# Designing a minibinder for the FAT domain

The target is the focal adhesion targeting (FAT) domain, a helical domain of the kind that directs focal adhesion kinase to cell adhesions.

Target sequence: MGELLTASANTKIEGTQKLLNKDLAELISKMRLAQQNAVTSLSEECKRQMLTASHTLAVDAKNLLDAVDQAKVLANLAHPPAE

Starting binder, 75 residues: SSSISDRFSSFRSSLSSGSSYSPASFEAQEEAERRLREKVDKVMEAIREENIEELEEFAEELVEDIFELVELLLN

Backbone model:
């Protein structure tokens, strides 16, 4: 039972980490495009895409924090603290 | 070229090392979590204001705070 809870928490954290890898790759791509197009007619669209990629990364970082909080709750249910 | 890309390549390598979760440094993990939460808020604020200069700065710091938390979770 405790082994299944630990494995489930690790799987969720690993899934979130893989999503963060993808989000970072997207952000880097959009930042590079914005640099390349700083003085072209595409500048505003590239900046908008960079804003969107940044938002996605921040949301997924919050989801990582939530996954960590959930893992702590599950760990406390299995091994309750003295207080 | 982007320093964020170089830092994330190291982060990706750490993820594939297969380290298990360890709460040995509970206080350091709690501080890293609080810092990451604050940085998420700052990035969201910069997005709302469409402040590109602050967004680039805070997004880099966000990535650093993510690296720190993940390293603590895997070690």
């Amino acid at each position: 039972m405790g082994e299944l809870l630990t494995a489930s928490a690790n799987t969720k954290i690993e899934g979130t980490q893989k999503l963060l890898n993808k989000d970072l790759a997207e952000l880097i791509s959009k930042m590079r495009l914005a640099q390349q197009n700083a003085v072209t007619s595409l500048s505003e669209e590239c900046k908008r895409q960079m804003l969107t990629a940044s938002h996605t990364l921040a949301v997924d970082a919050k989801n990582l924090l939530d996954a960590v909080d959930q893992a702590k709750v599950l760990a406390n249910l299995a091994h309750p603290p003295a207080e | 070229s982007s320093s964020i890309s170089d830092r994330f390549s190291s982060f990706r390598s750490s993820l594939s090392s297969g380290s298990s979760y360890s709460p040995a440094s509970f206080e350091a993990q709690e501080e890293a979590e609080r810092r990451l939460r604050e940085k998420v808020d700052k990035v969201m604020e910069a997005i709302r204001e469409e402040n590109i200069e602050e967004l680039e700065e805070f997004a880099e710091e966000l990535v650093e705070d993510i690296f720190e938390l993940v390293e603590l979770l895997l070690n």

The site lies on the target's helices, in stretches from I13 to Q35 and from K47 to K72, where leucines, alanines and methionines mix with polar and charged residues. The starting binder meets it with three helices. All structures and outcomes here are computed, and none is measured. Each design mutates the best design so far and is compared with it.

## Design 1: L62Q

In a word, the prediction for L62Q is worse. Binder L62, on helix 3, packs against target L57 and A58, whereas the glutamine variant cannot be placed reliably on the target. A polar amide probably suits this nonpolar patch poorly. Leucine stays.

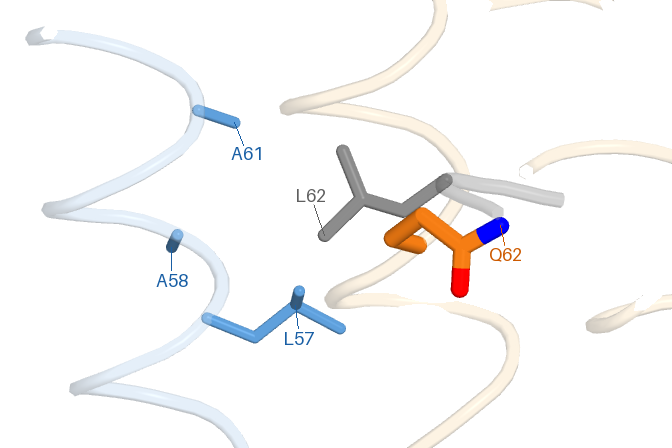
L62Q near target L57, A58 and A61, with the old side chain gray, the new one orange and target residues blue. The close-ups each come from a single predicted structure, whose polar contacts are dashed; some don't hold up in repeat predictions, and the text doesn't count them.

## Design 2: F8L, V40I, V63I and F67I

With these four mutations, the binder is predicted to bind far more strongly. On helix 1, residue 8 moves from target L20, N21 and L24 to I28. On helix 2, residue 40 trades target A58 for A61 and K62. On helix 3, I63 keeps target L24 and adds L27, while residue 67, previously without a steady contact, grazes L24. The aliphatic side chains may fit together better here, though none can be credited individually. All four are carried forward.

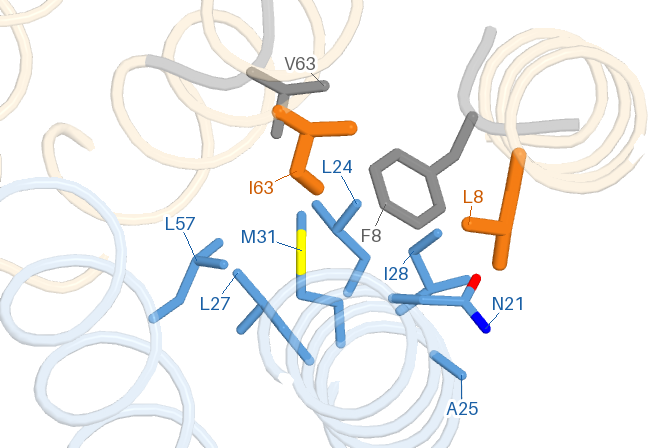
F8L and V63I beside target N21, L24, A25, L27, I28 and M31.

## Design 3: E33R

E33R behaves in the model as a severely compromised binder. Binder E33, on helix 2, packs on target L65 and forms a salt bridge with K72, despite lying near the acidic D69. With arginine, no dependable complex emerges. Losing the bridge and putting a positive charge beside K72 probably outweighs any attraction to D69. Glutamate stays.

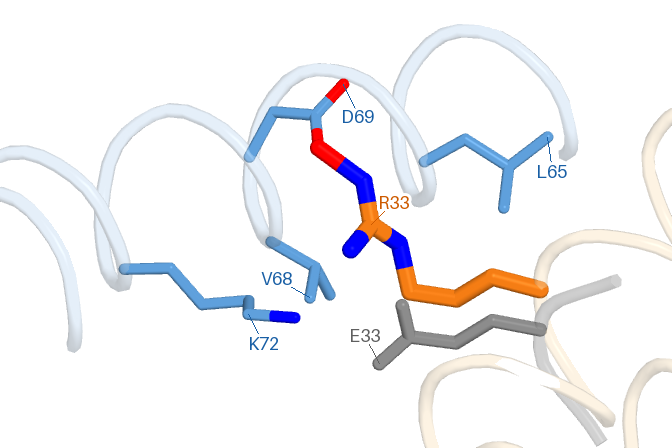
E33R beside target L65, V68, D69 and K72.

## Design 4: A59N

With A59N in place, the binder is predicted to outperform the best design so far. The helix 3 alanine only brushes target L27, M31 and S54. Asparagine packs against the first two and hydrogen-bonds to S54, so it seems to fill spare room while giving the hydroxyl a partner. It is kept.

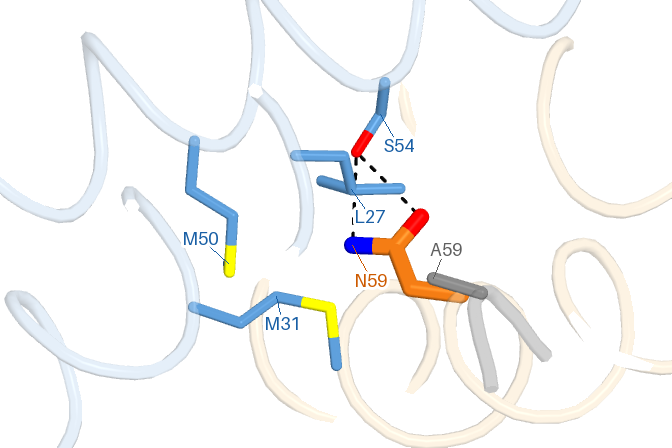
A59N among target L27, M31, M50 and S54.

## Design 5: E30D, L36I and L74M

Taken together, these mutations are predicted to make binding worse. On helix 2, D30 preserves the salt bridge to target K72, but I36 holds only L65, where leucine also reaches A61. On helix 3, residue 74 skims target Q17 either way. Binder L62, I66 and L73 also lose contacts, although others gain. Poorer central packing is plausible, but the mutation responsible is unknown. None is kept.

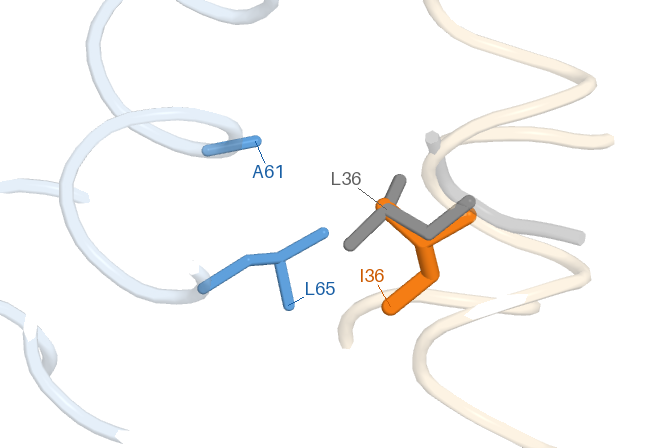
L36I beside target A61 and L65.

## Design 6: E56F

The E56F variant is expected to bind about as strongly as the best design so far. On helix 3, glutamate packs on target M50, and phenylalanine extends this to M31, A34 and Q35. Aromatic rings generally sit well against methionine, yet the broader contact brings no clear gain. The mutation is not adopted here.

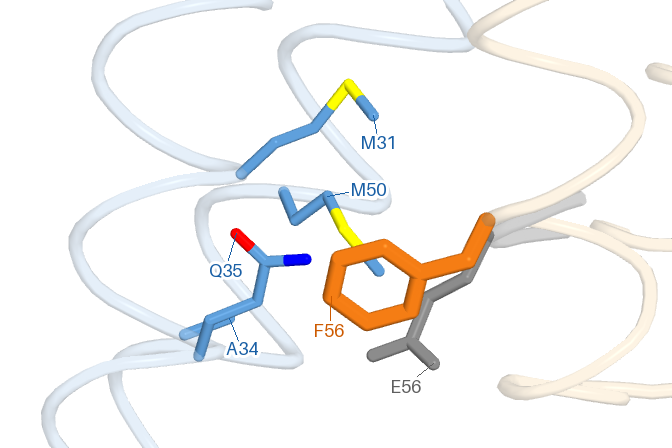
E56F among target M31, A34, Q35 and M50.

## Design 7: I52Y, E56F and V70Q

This helix 3 variant behaves as an improved binder in the prediction. Y52 adds target L51 to the K47 contact that isoleucine makes, and F56 again reaches beyond M50 to M31 and Q35. Q70 retains valine's packing on target Q17 and adds hydrogen bonds to the Q17 backbone and N21, while helix 1 gives up some contacts. Since E56F alone is neutral, the gain probably involves the other mutations or the combination. All three are carried forward.

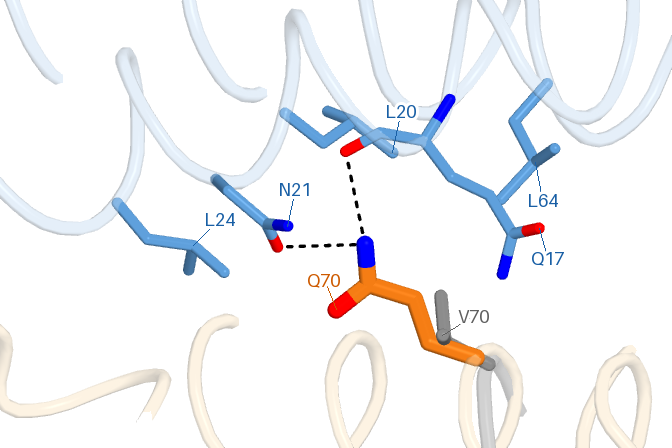
V70Q beside target Q17, L20, N21, L24 and L64.

## Design 8: L36M, I40W and L55W

With these mutations, the modelled binder underperforms the best design so far. M36 keeps target A61 and L65. W40 retains K62 but exchanges A61 for A58, hydrogen-bonding to its backbone. On helix 3, W55 spreads from target M50 and L51 to L27, M31 and S54, with a hydrogen bond to the serine. Binder I47 and F56 lose contacts, suggesting that the large rings displace their neighbors. The set is dropped.

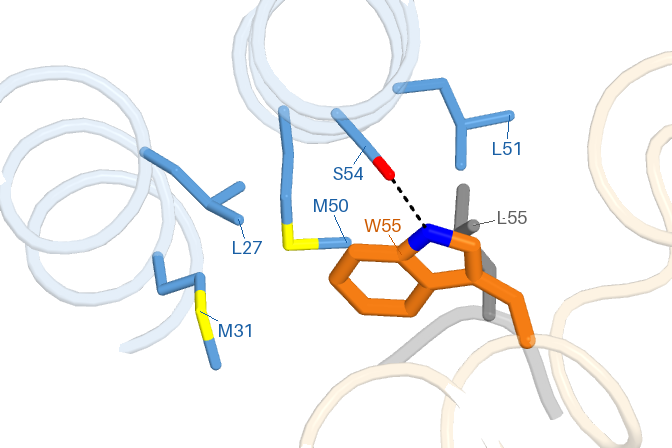
L55W among target L27, M31, M50, L51 and S54.

## Design 9: R37F, I47L, I63Q and I66L

The computed verdict on this set is far worse, and its position on the target is uncertain. Beforehand, on helix 2, R37 bridges to target D69 and I47 packs on L51, S54 and H55. On helix 3, I63 covers target L24 and L27, and I66 covers L24, L57 and A61. Glutamine among leucines is a plausible liability, but the four effects cannot be separated. All are discarded.

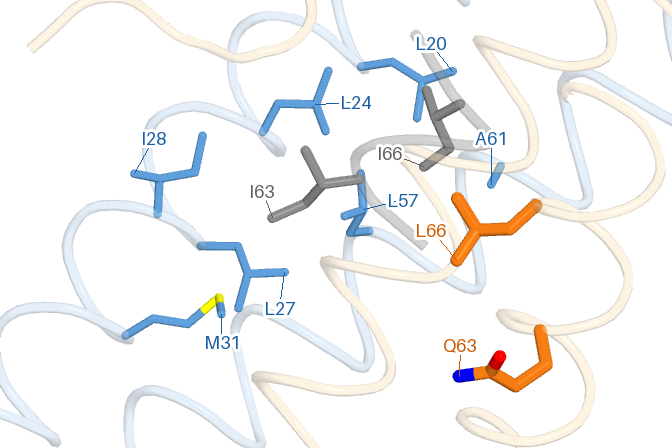
I63Q and I66L, laid onto the earlier design's pose, near target L20, L24, L27, L57 and A61.

## Design 10: L55Y, N59W, L69V and L73F

This helix 3 variant is predicted to bind far less strongly. The original L55 and N59 cover target L27, M31, M50, L51 and S54 between them, while L69 and L73 lie by L64. The variant yields no trustworthy arrangement to inspect. Tryptophan removes the amide that bonds to S54, and it may crowd the nearby tyrosine. Nothing is retained.

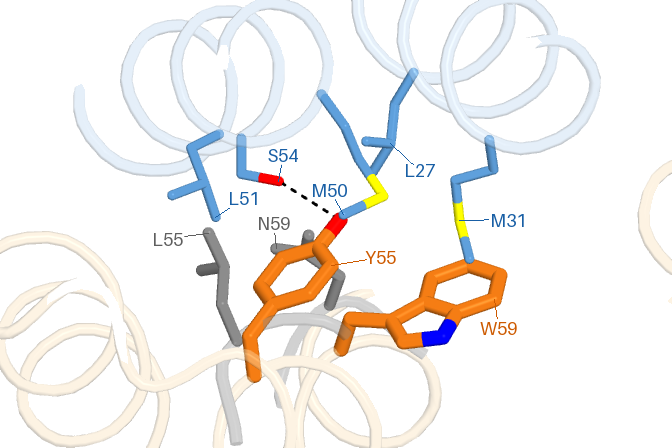
L55Y and N59W with target L27, M31, M50, L51 and S54.

## Design 11: L55H

L55H is modelled as a compromised binder. Histidine keeps leucine's packing on target M50 and L51 and adds a hydrogen bond to S54, while binder I47 loses its S54 contact. Every ring tried here appears in a poorer design, so leucine's compact, nonpolar shape may matter more than an extra bond. Leucine stays.

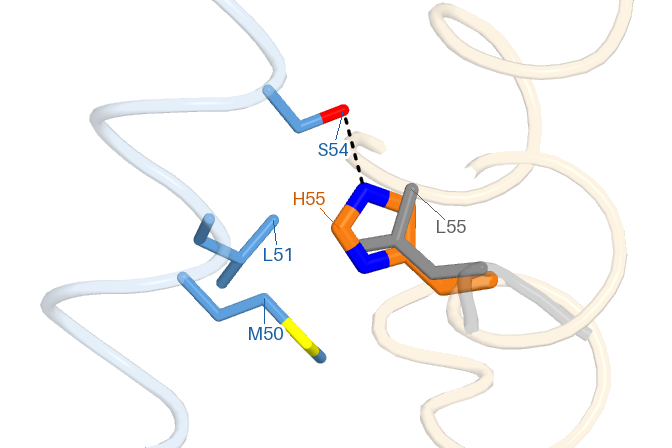
L55H beside target M50, L51 and S54.

## Design 12: I47S

With I47S in place, the binder roughly matches the best design so far in predicted binding. Isoleucine rests on target L51, S54 and H55, whereas serine hardly reaches L51. This packing at the edge of the site appears dispensable, but with no gain, isoleucine remains.

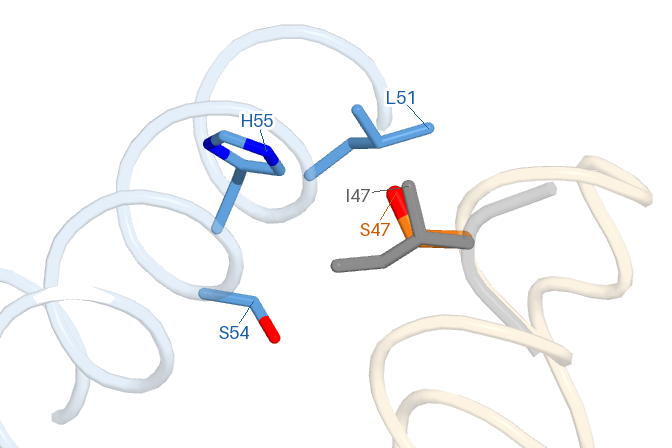
I47S beside target L51, S54 and H55.

## Design 13: L55F, N59A, L62F and I63L

In short, the prediction for these helix 3 mutations is far worse. F55 keeps target M50 and exchanges L51 for L27 and S54, while F62 keeps L57 and A58. A59 loses the S54 hydrogen bond, and both A59 and L63 lose target L27. Undoing the helpful A59N probably contributes, though the others may too. The set is dropped.

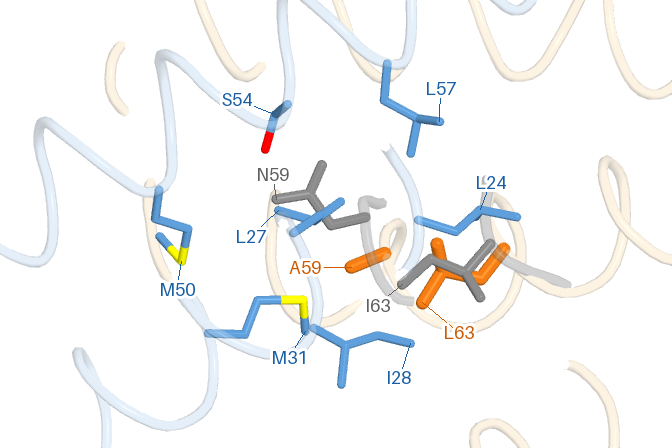
I63L and N59A near target L24, L27, M31, M50 and S54.

## Design 14: R37Q, F56M, E60F and L73M

This variant's predicted binding is about as strong as that of the best design so far. Q37 keeps target L65 but loses the D69 salt bridge. On helix 3, M56 lets go of target Q35, F60 packs on M31 where glutamate only grazes it, and M73 keeps V68 but loses L64. These contacts may be minor, or gains may offset losses. None is adopted.

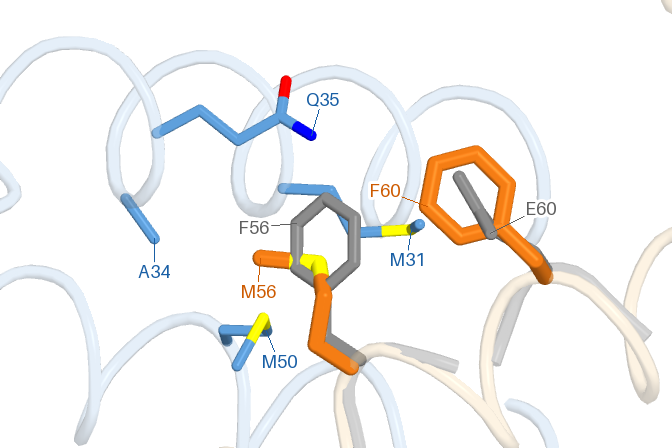
F56M and E60F beside target M31, A34, Q35 and M50.

## Design 15: L36W

The model treats L36W as a badly compromised binder. Tryptophan adds target L20 and L64 to leucine's A61 and L65. Elsewhere, despite some new contacts, binder E30 loses its bridge to K72, L62 loses A58 and I66 loses A61. The ring probably wedges the surfaces out of register. As the isoleucine and methionine designs also fare worse, shape may matter as well as size. Leucine stays.

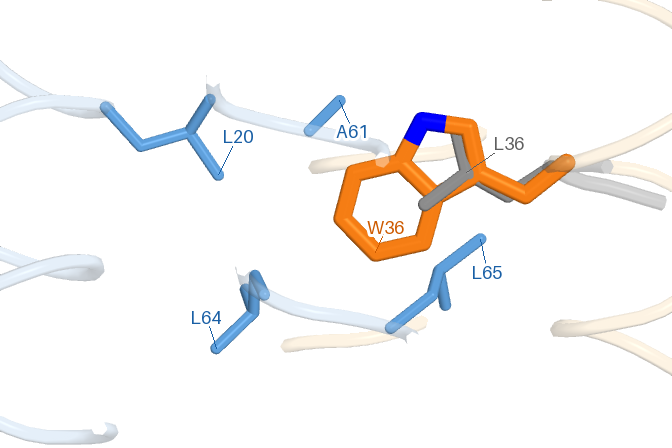
L36W among target L20, A61, L64 and L65.

## Design 16: Q70S

With Q70S, the binder is expected to perform about as well as the best design so far. Glutamine's bonds to the target's Q17 backbone and N21 give way to a backbone hydrogen bond with Q17, and helix 1 gains packing on target L24 and A25. The long amide therefore seems unnecessary, although nothing improves and Q70 is retained.

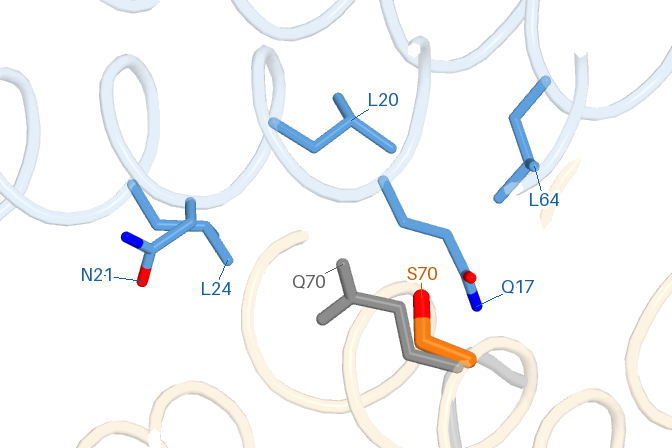
Q70S beside target Q17, L20, N21, L24 and L64.

## The resulting binder

Design 7 is the best overall, carrying F8L, V40I, I52Y, E56F, A59N, V63I, F67I and V70Q. It is predicted to bind far better than the start, with a confidently modelled interface.

Final sequence: SSSISDRLSSFRSSLSSGSSYSPASFEAQEEAERRLREKIDKVMEAIREENYEELFEFNEELIEDIIELQELLLN

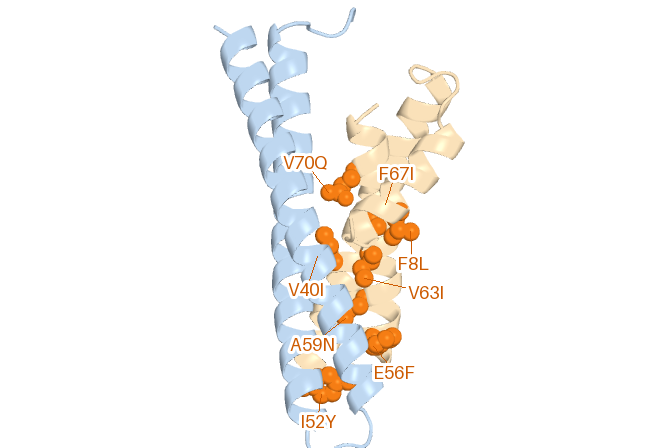
The final complex, with the target pale blue, the binder pale orange and side chains that differ from the start as orange spheres.

## What this target wants

The predictions favor a core of medium-sized aliphatic side chains on binder helices 2 and 3: L36 against target A61 and L65, L55 against M50 and L51, and L62 against L57 and A58. Binder I40, I63 and I66 extend this core, though their evidence comes only from grouped mutations.

They also favor two well-placed polar residues: binder N59, bonding to target S54, and an acidic residue at 33, facing target K72. Binder Y52 and Q70 accompany a predicted gain, but position 70 also accepts serine, and positions 47 and 56 appear tolerant.

The changes to avoid, on this computed evidence, are arginine at 33, glutamine at 62, and rings at 36 or 55. Extra contacts offer little when they cost neighboring residues their fit.